The target is a bacterial phenazine biosynthesis protein of the PhzF family. The binding site combines an exposed strand edge with neighboring helical and loop surfaces.

Target sequence: MLRSGAVDPELIEQIRLGMKLGAGEILDARWVDNGPSWVALRLADRASVLRLQPDYAQLSGLKLGVVAPWDPVVDGDEAQFEVRAFVPGDGMAEDPVTGSLNAGIARWFLEEGLAPARYVVSQGTALGRKGRVSIQRLGDDIWVGGSTVTCIEGRVSL

Starting minibinder, 93 residues: SLRKYVLVTLEAKGETKEVEVFANTEEEVPVEFNGILIKFEAYELKDGRVFLVVEIFDDGEEVLYPLFFKKVGEVAELKYGDLTITIEARERN

This is the structural model for those sequences.
């Protein structure tokens, strides 16, 4: 069963506190469940995403994504969004590149007009990685892959 | 009542494999083919379309994660290297 849409306000508050974010810093939150159950948080800017130092003990049992746009003046144009993925567990890990999270965010952003039909995500920056995820909407479908993937093709027959 | 599913055809190097991926099972269907691991999971949407999540892993790395939204009878094709994956949304009793 897919879960998408609004996140319970009590859960948002738990996440806000565990992420050490101030009131109003979480602009939106959505369940972006394409199988794995992610909660994705939209923040205002790339710097806010990169500054995060979550309290993983307070966030145990959650899969959390954060996303914010790049500012072309400050951040450049190599990517349009910055994403981080947090997967709580023993030894608490941040994923350097997360296809399932980026696919879920893409569905959310494209359906709500928050992203163009084609864009690039930067992920892994806080881990010293230069992860790039390419997103492209083709008709009704959403293609998600690494920065060097050029073999995405689709067609529709009735 | 009719069951929604996706007929998946994998083709590489002259070999072909077909897999049926039924909607709303809440289980991934893993397939190894031509040295590539592919995982499928299908869902029926309220508007009657089939939603198919595909994950493709090459040498343990996730390389593609396409999301397909298909009406019954619609076909999509994905190519990755020598691998061609064809999907068709279907229904049956």
């Amino acid at each position: 069963m897919l879960r998408s849409g609004a996140v319970d306000p009590e859960l948002i508050e738990q996440i806000r506190l565990g992420m050490k974010l101030g009131a109003g810093e979480i602009l939106d939150a959505r369940w972006v469940d394409n199988g794995p159950s992610w909660v994705a948080l939209r923040l205002a800017d790339r710097a806010s995403v990169l500054r995060l130092q979550p309290d993983y003990a307070q966030l145990s049992g959650l899969k959390l994504g954060v996303v914010a746009p790049w500012d072309p003046v400050v951040d450049g144009d190599e990517a349009q969004f910055e994403v981080r993925a947090f997967v709580p567990g023993d030894g608490m890990a941040e994923d350097p590149v997360t296809g399932s999270l980026n696919a879920g965010i893409a569905r959310w952003f494209l359906e709500e007009g928050l992203a163009p039909a084609r864009y690039v995500v930067s992920q892994g920056t806080a881990l010293g990685r230069k992860g790039r995820v390419s997103i492209q909407r083709l008709g009704d479908d959403i293609w998600v892959g690494g920065s060097t993937v050029t073999c995405i093709e689709g067609r529709v027959s009735l | 009542s009719l069951r929604k599913y996706v007929l998946v055809t994998l083709e590489a190097k002259g070999e072909t494999k077909e897999v049926e991926v039924f909607a709303n099972t809440e289980e991934e269907v893993p397939v190894e083919f031509n040295g590539i691991l592919i995982k499928f999971e299908a869902y029926e949407l309220k508007d009657g379309r089939v939603f198919l999540v595909v994950e493709i892993f090459d040498d343990g790395e996730e390389v593609l994660y396409p999301l397909f939204f298909k009406k019954v009878g619609e076909v999509a094709e994905l190519k990755y290297g020598d691998l061609t994956i064809t999907i068709e949304a279907r229904e049956r009793n």

All structures and binding effects here are computed predictions, not measurements.

At the start, binder V63, Y65 and L67 form backbone hydrogen bonds with target G146, V144 and I142, respectively. Each variant is made from, and compared with, the best design so far, called the parent sequence.

## Variant 1

What happens with the loop mutations E26V and Y65S plus the strand mutations F69R and E74L?

Result: The variant ranks far worse and is dropped. In the parent sequence, binder Y65 rests against target G99, S100, A103 and V144, binder F69 meets target R107, D140 and I142, and binder E26 hydrogen-bonds to the target's M1 backbone. The variant cannot be placed reliably. Losing both rings plausibly removes important packing, but no mutation is isolated.

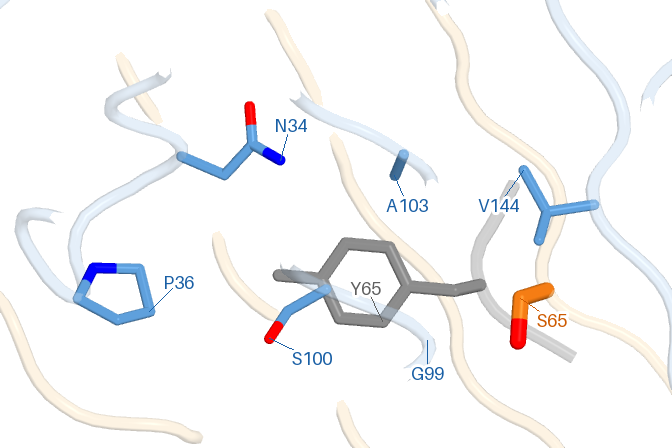
Binder Y65S near target G99, S100, A103 and V144, with the old side chain gray, the new one orange and target residues blue. Each close-up shows one of several predicted models, with close polar atoms joined by dashes; some don't hold up in repeat predictions, and the text doesn't count them.

## Variant 2

What does E62I do in binder strand 6?

Result: It causes a large predicted loss and is not kept. Binder E62 only grazes target G99 and S100, yet isoleucine leaves no dependable binding arrangement. A polar group may be needed here, although such light contact does not explain the size of the effect.

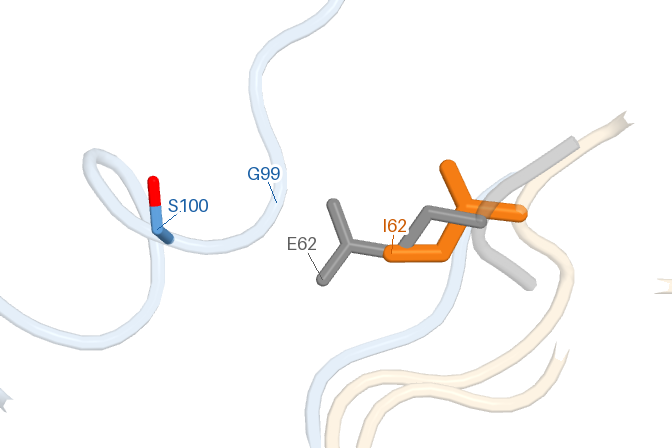
Binder E62I beside target G99 and S100.

## Variant 3

How do the strand mutations T9K, F33L, Y43W and F51N fare together?

Result: The ranking is essentially unchanged, and the parent sequence stays. Binder Y43 contacts target L2, while the larger W43 also reaches target M1 and G35. Binder F51 lies against target L2 and R107, which N51 only brushes. These changes may offset each other. Binder positions 9 and 33 make no lasting target contact before or after.

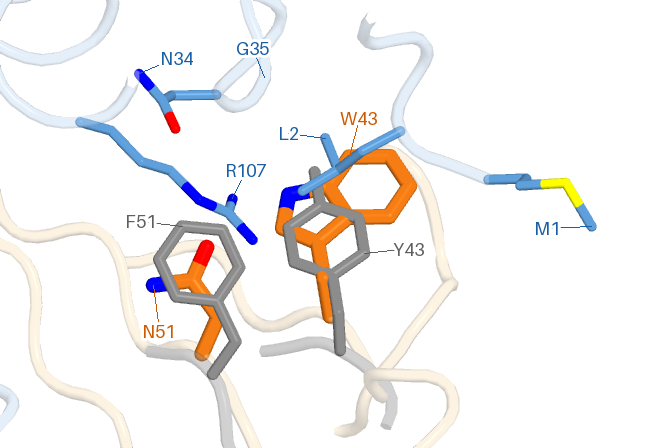
Binder Y43W and F51N with target M1, L2, G35 and R107.

## Variant 4

What follows from F69V in binder strand 7?

Result: The variant is predicted to bind much more weakly and is discarded. Binder F69 sits against target R107, D140 and I142, and its backbone hydrogen-bonds to target D141. With valine, the modeled complex becomes uncertain. A short, branched side chain probably cannot replace a flat ring that spans both arginine and isoleucine.

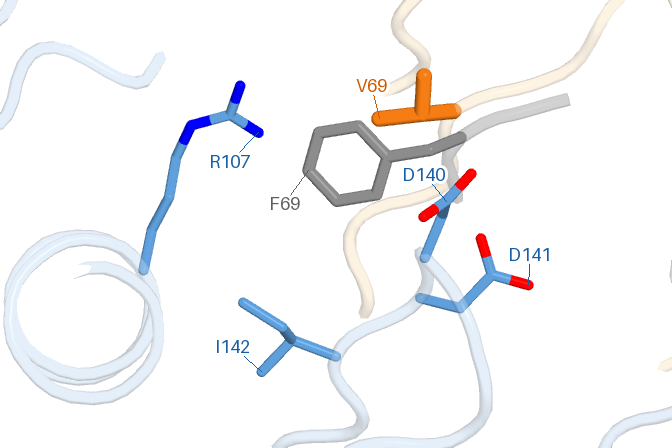
Binder F69V with target R107, D140, D141 and I142.

## Variant 5

What is the effect of Y43F, F51N and L67I in binder strands 4, 5 and 7?

Result: This combination underperforms badly in silico and is set aside. Binder L67 originally fits against target A103 and I142, but the variant has no trustworthy placement. Isoleucine branches closer to the backbone and may disturb that fit. Alternatively, F51N may be costly without the W43 that accompanies it in variant 3.

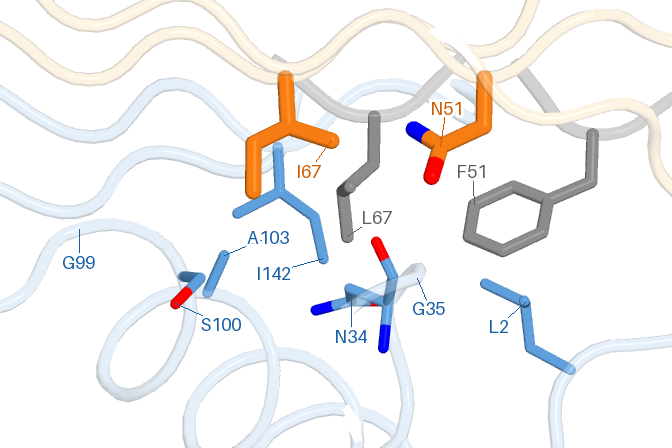
Binder L67I and F51N with target L2, N34, A103 and I142.

## Variant 6

How does the design respond to L67F and F68R in strand 7, with E74M in strand 8?

Result: The predicted loss is large, so the parent sequence stands. Binder L67 and F68 normally cover target A103/I142 and D141/W143, respectively, while binder E74 has no stable partner. The new contacts cannot be assigned. Crowding at 67 or a charge replacing the nonpolar ring at 68 could each contribute.

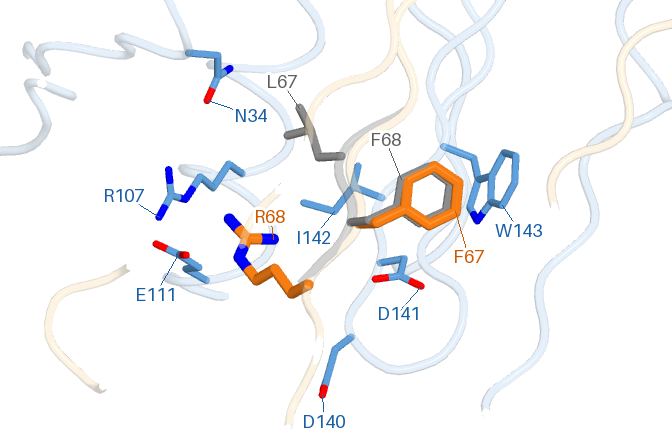
Binder F68R and L67F, overlaid on the parent's pose, near target D141, I142 and W143.

## Variant 7

What does F51L do in binder strand 5?

Result: The variant is predicted to bind more tightly and becomes the parent sequence. Binder F51 presses against target L2 and R107, whereas L51 only skims these and target N34. In the new complex, binder E62 hydrogen-bonds to the target's G99 backbone, and binder Y43 and L67 reach target N34. Leucine may let its neighbors settle while keeping this position nonpolar.

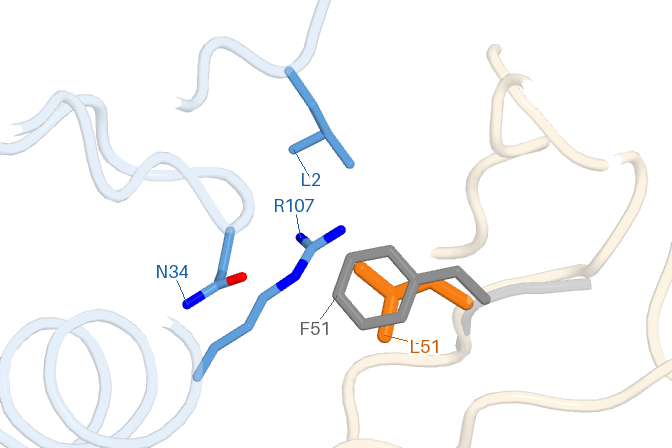
Binder F51L with target L2, N34 and R107.

## Variant 8

What comes of the strand mutations L45D, L64V and L78Q with the loop mutation P66Y?

Result: The variant ranks worse and is not retained. The binder shifts: V64 meets target W143, where L64 only grazes target V144, G145 and C151, and binder Y66 keeps proline's contact with W143. However, binder Q78 and F68 lose that tryptophan, and binder D45 loses a light contact with target L2. Binder Y65 also leaves target A103, and binder E62 loses its hydrogen bond. These scattered losses probably outweigh the new contacts.

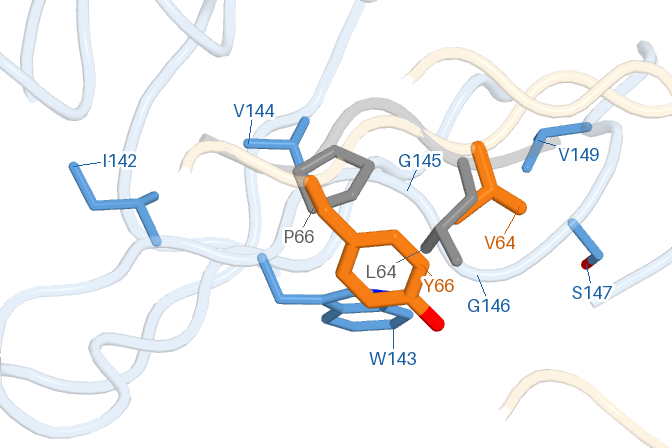
Binder L64V and P66Y with target W143, V144 and G145.

## Variant 9

What does L67F in strand 7 do alone?

Result: Predicted binding is far weaker, and leucine stays. Binder L67 nestles among target N34, A103 and I142 while pairing its backbone with I142. Phenylalanine yields no credible complex, suggesting that the space cannot accommodate a ring. This mutation could also be enough to account for variant 6.

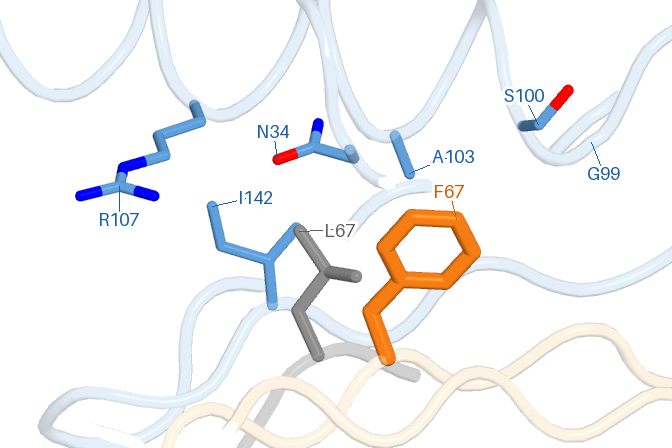
Binder L67F with target N34, A103 and I142.

## Variant 10

How do E62W and V63Q in strand 6, Y65I in the following loop and E77S in strand 8 perform?

Result: They rank far worse, and none is kept. Binder E62, V63 and Y65 hydrogen-bond to the target backbone at G99, G146 and V144 in the parent sequence, but the variant's position is unresolved. Replacing the glutamate echoes variant 2, and removing the tyrosine ring echoes variant 1, so either may contribute.

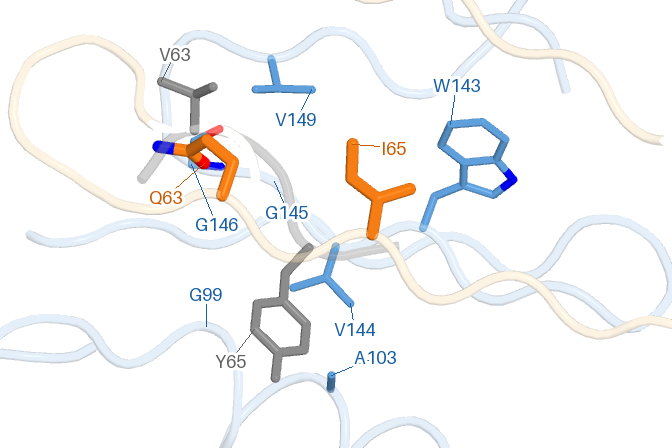
Binder Y65I and V63Q, overlaid on the parent's pose, near target G99, A103, V144 and G146.

## Variant 11

What happens when F68R in strand 7 joins E77H, L78I and K79E in strand 8?

Result: A large predicted loss leaves the parent sequence in place. Binder F68 and L78 both lean on target W143, while binder E77 and K79 lightly contact target W143 and R155, respectively. No reliable arrangement emerges after mutation. Disrupted nonpolar packing around the tryptophan is a reasonable but untested explanation.

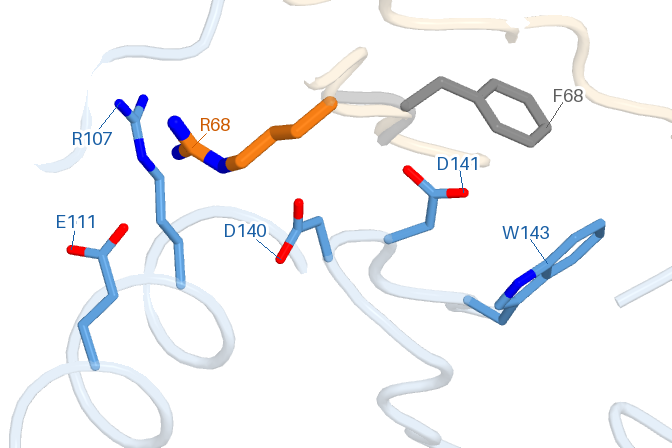
Binder F68R, overlaid on the parent's pose, near target D141 and W143.

## Variant 12

What is the effect of Y65F, which removes a hydroxyl from the binder loop?

Result: It underperforms in silico, so tyrosine remains. Binder F65 keeps the contacts with target G99, S100, A103 and V144, including the backbone hydrogen bond. The hydroxyl appears to help, but the contacts do not show how.

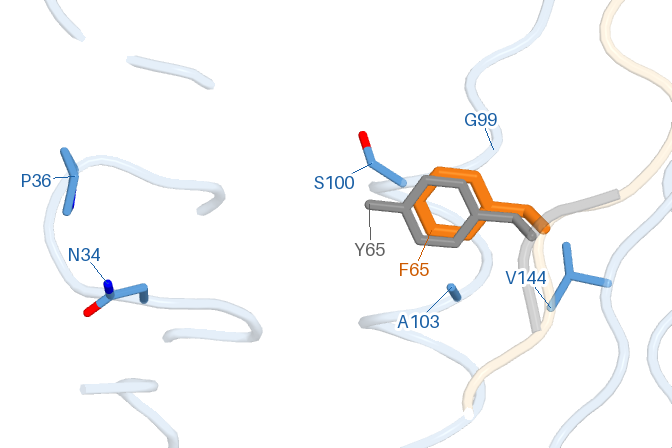
Binder Y65F with target G99, S100, A103 and V144.

## Variant 13

How does L51I, an exchange of isomers in strand 5, affect the design?

Result: The variant is predicted to bind more weakly and is dropped. Both side chains only brush target L2, N34 and R107, but binder E62 now loses its hydrogen bond to target G99. The altered branching may change how the binder sits, with consequences elsewhere in the interface.

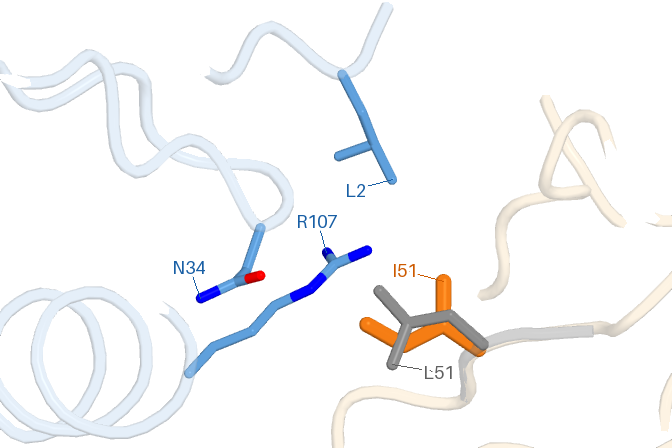
Binder L51I with target L2, N34 and R107.

## Variant 14

What do the strand mutations T9K, Y43F and F68L do alongside the loop mutation V72P?

Result: Together they give a predicted gain, and all four enter the parent sequence. Binder F43 retains tyrosine's contacts with target L2 and N34, and binder L68 retains phenylalanine's with target D141 and W143. Binder positions 9 and 72 have no persistent target contact in either form. Proline might stiffen its loop, but the contacts neither explain the gain nor single out a mutation.

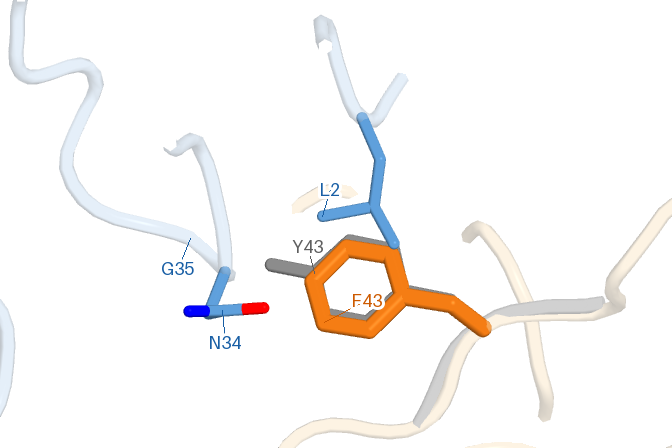
Binder Y43F with target L2, N34 and G35.

## Variant 15

What follows from L51E in strand 5 with L68R and F69H in strand 7?

Result: The design ranks far worse and is discarded. Binder L68 and F69 supply nonpolar surface along target D140 through W143, and binder L51 lies near target L2. With all three made polar or charged, no convincing complex is modeled. The cost of stripping water from these side chains may be responsible.

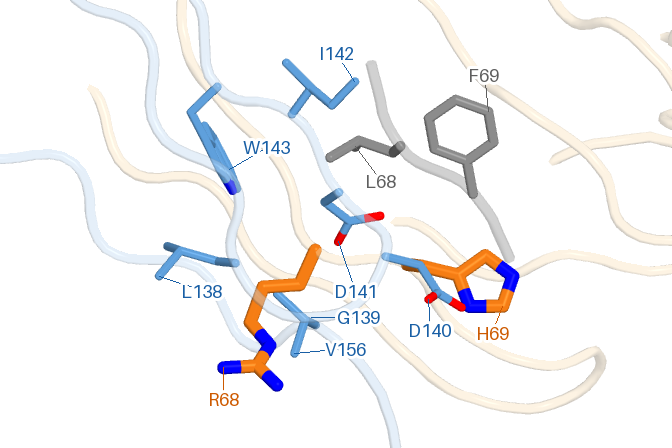
Binder L68R and F69H, overlaid on the parent's pose, near target D140, D141, I142 and W143.

## Variant 16

How do the strand mutations R49N, E62T and F69Y fare with the loop mutation Y65W?

Result: Much weaker binding is predicted, and the parent sequence is unchanged. The mutations remove the charge that pairs binder R49 with target D140 and shorten the side chain that reaches target G99. They also enlarge the interface rings at binder 65 and 69. Since the variant's placement is uncertain, lost polar contacts cannot be distinguished from crowding.

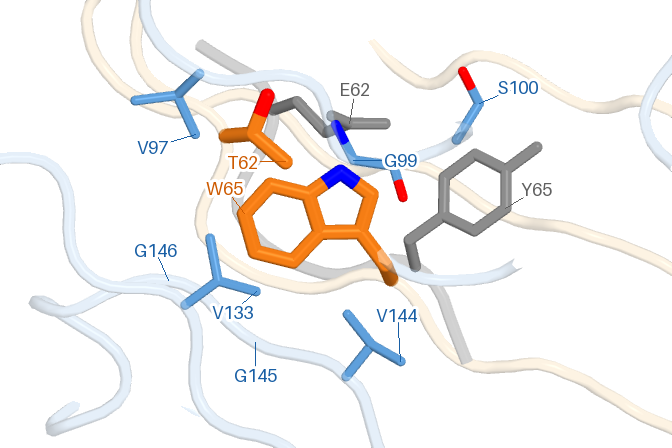
Binder Y65W and E62T with target G99, S100 and V144.

## Variant 17

What happens with E55D and F57Y in strand 5 plus the reversion L68F in strand 7?

Result: This variant outperforms the parent sequence in silico and replaces it. Binder F68 touches target D141 and W143, just as L68 does, and binder positions 55 and 57 remain without steady target partners. An aromatic ring may suit the tryptophan better, but the other mutations could act within the binder. Opposite exchanges at 68 occur in this gain and in variant 14, so neither residue is established as superior.

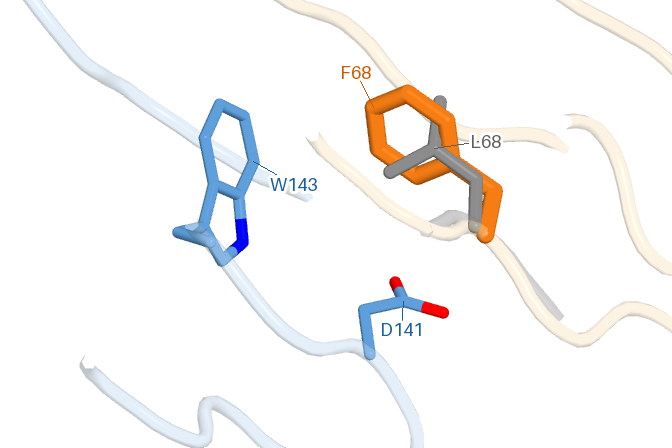
Binder L68F with target D141 and W143.

## Variant 18

What comes of F69W in strand 7 with E74I, A76E and E77W in strand 8?

Result: The predicted loss is large, and the mutations are not kept. In the parent sequence, binder E77 forms a salt bridge with target R155, while binder E74 and A76 graze target V156 and R155. The variant has no well-defined placement. Tryptophan cannot preserve that salt bridge, and at binder 69 it may be too bulky beside target R107 and I142.

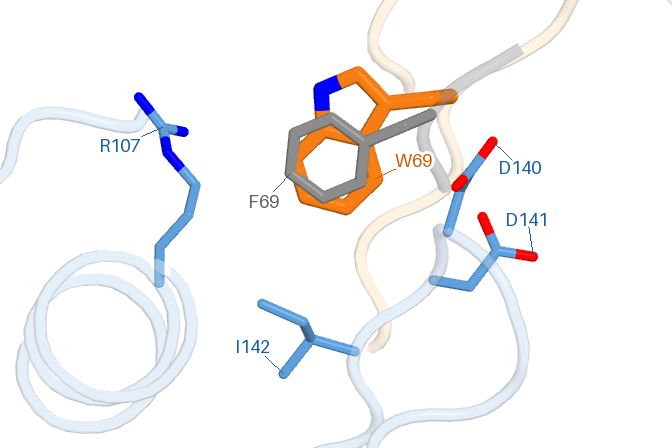
Binder F69W with target R107, D140, D141 and I142.

## The resulting design

Variant 17 is the best overall and ranks far better than the start. It carries T9K, Y43F, F51L, E55D, F57Y and V72P, with F68 restored.

Final sequence: SLRKYVLVKLEAKGETKEVEVFANTEEEVPVEFNGILIKFEAFELKDGRVLLVVDIYDDGEEVLYPLFFKKPGEVAELKYGDLTITIEARERN

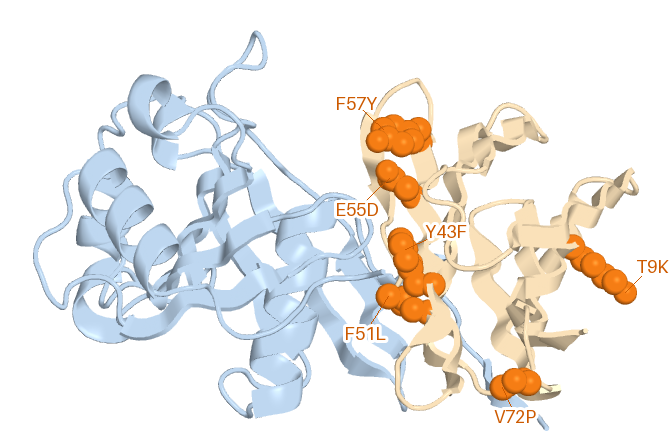
The final complex, with the target pale blue, the binder pale orange and side chains that differ from the start shown as orange spheres.

## What this target wants

The predictions favor a binder that pairs its backbone with target I142, V144 and G146 and surrounds that pairing with closely fitted side chains. Single mutations give the clearest guidance. They favor binder glutamate at 62 near target G99, tyrosine at 65 against the target helix, leucine at 67 between target A103 and I142, and phenylalanine at 69 beside target R107. At binder 51, leucine ranks above phenylalanine and isoleucine despite its light contact.

With less direct support, the models favor nonpolar binder residues at 66, 68 and 78 around target W143, and an aromatic residue at binder 43 near target L2. Binder K70 and E77 supply complementary charges for target D141 and R155.

The predictions argue most strongly against isoleucine at binder 62, phenylalanine at 67 and valine at 69. Every variant with arginine at 68 or another replacement at 69 also ranks far worse, so these are best avoided, although they appear only alongside other mutations.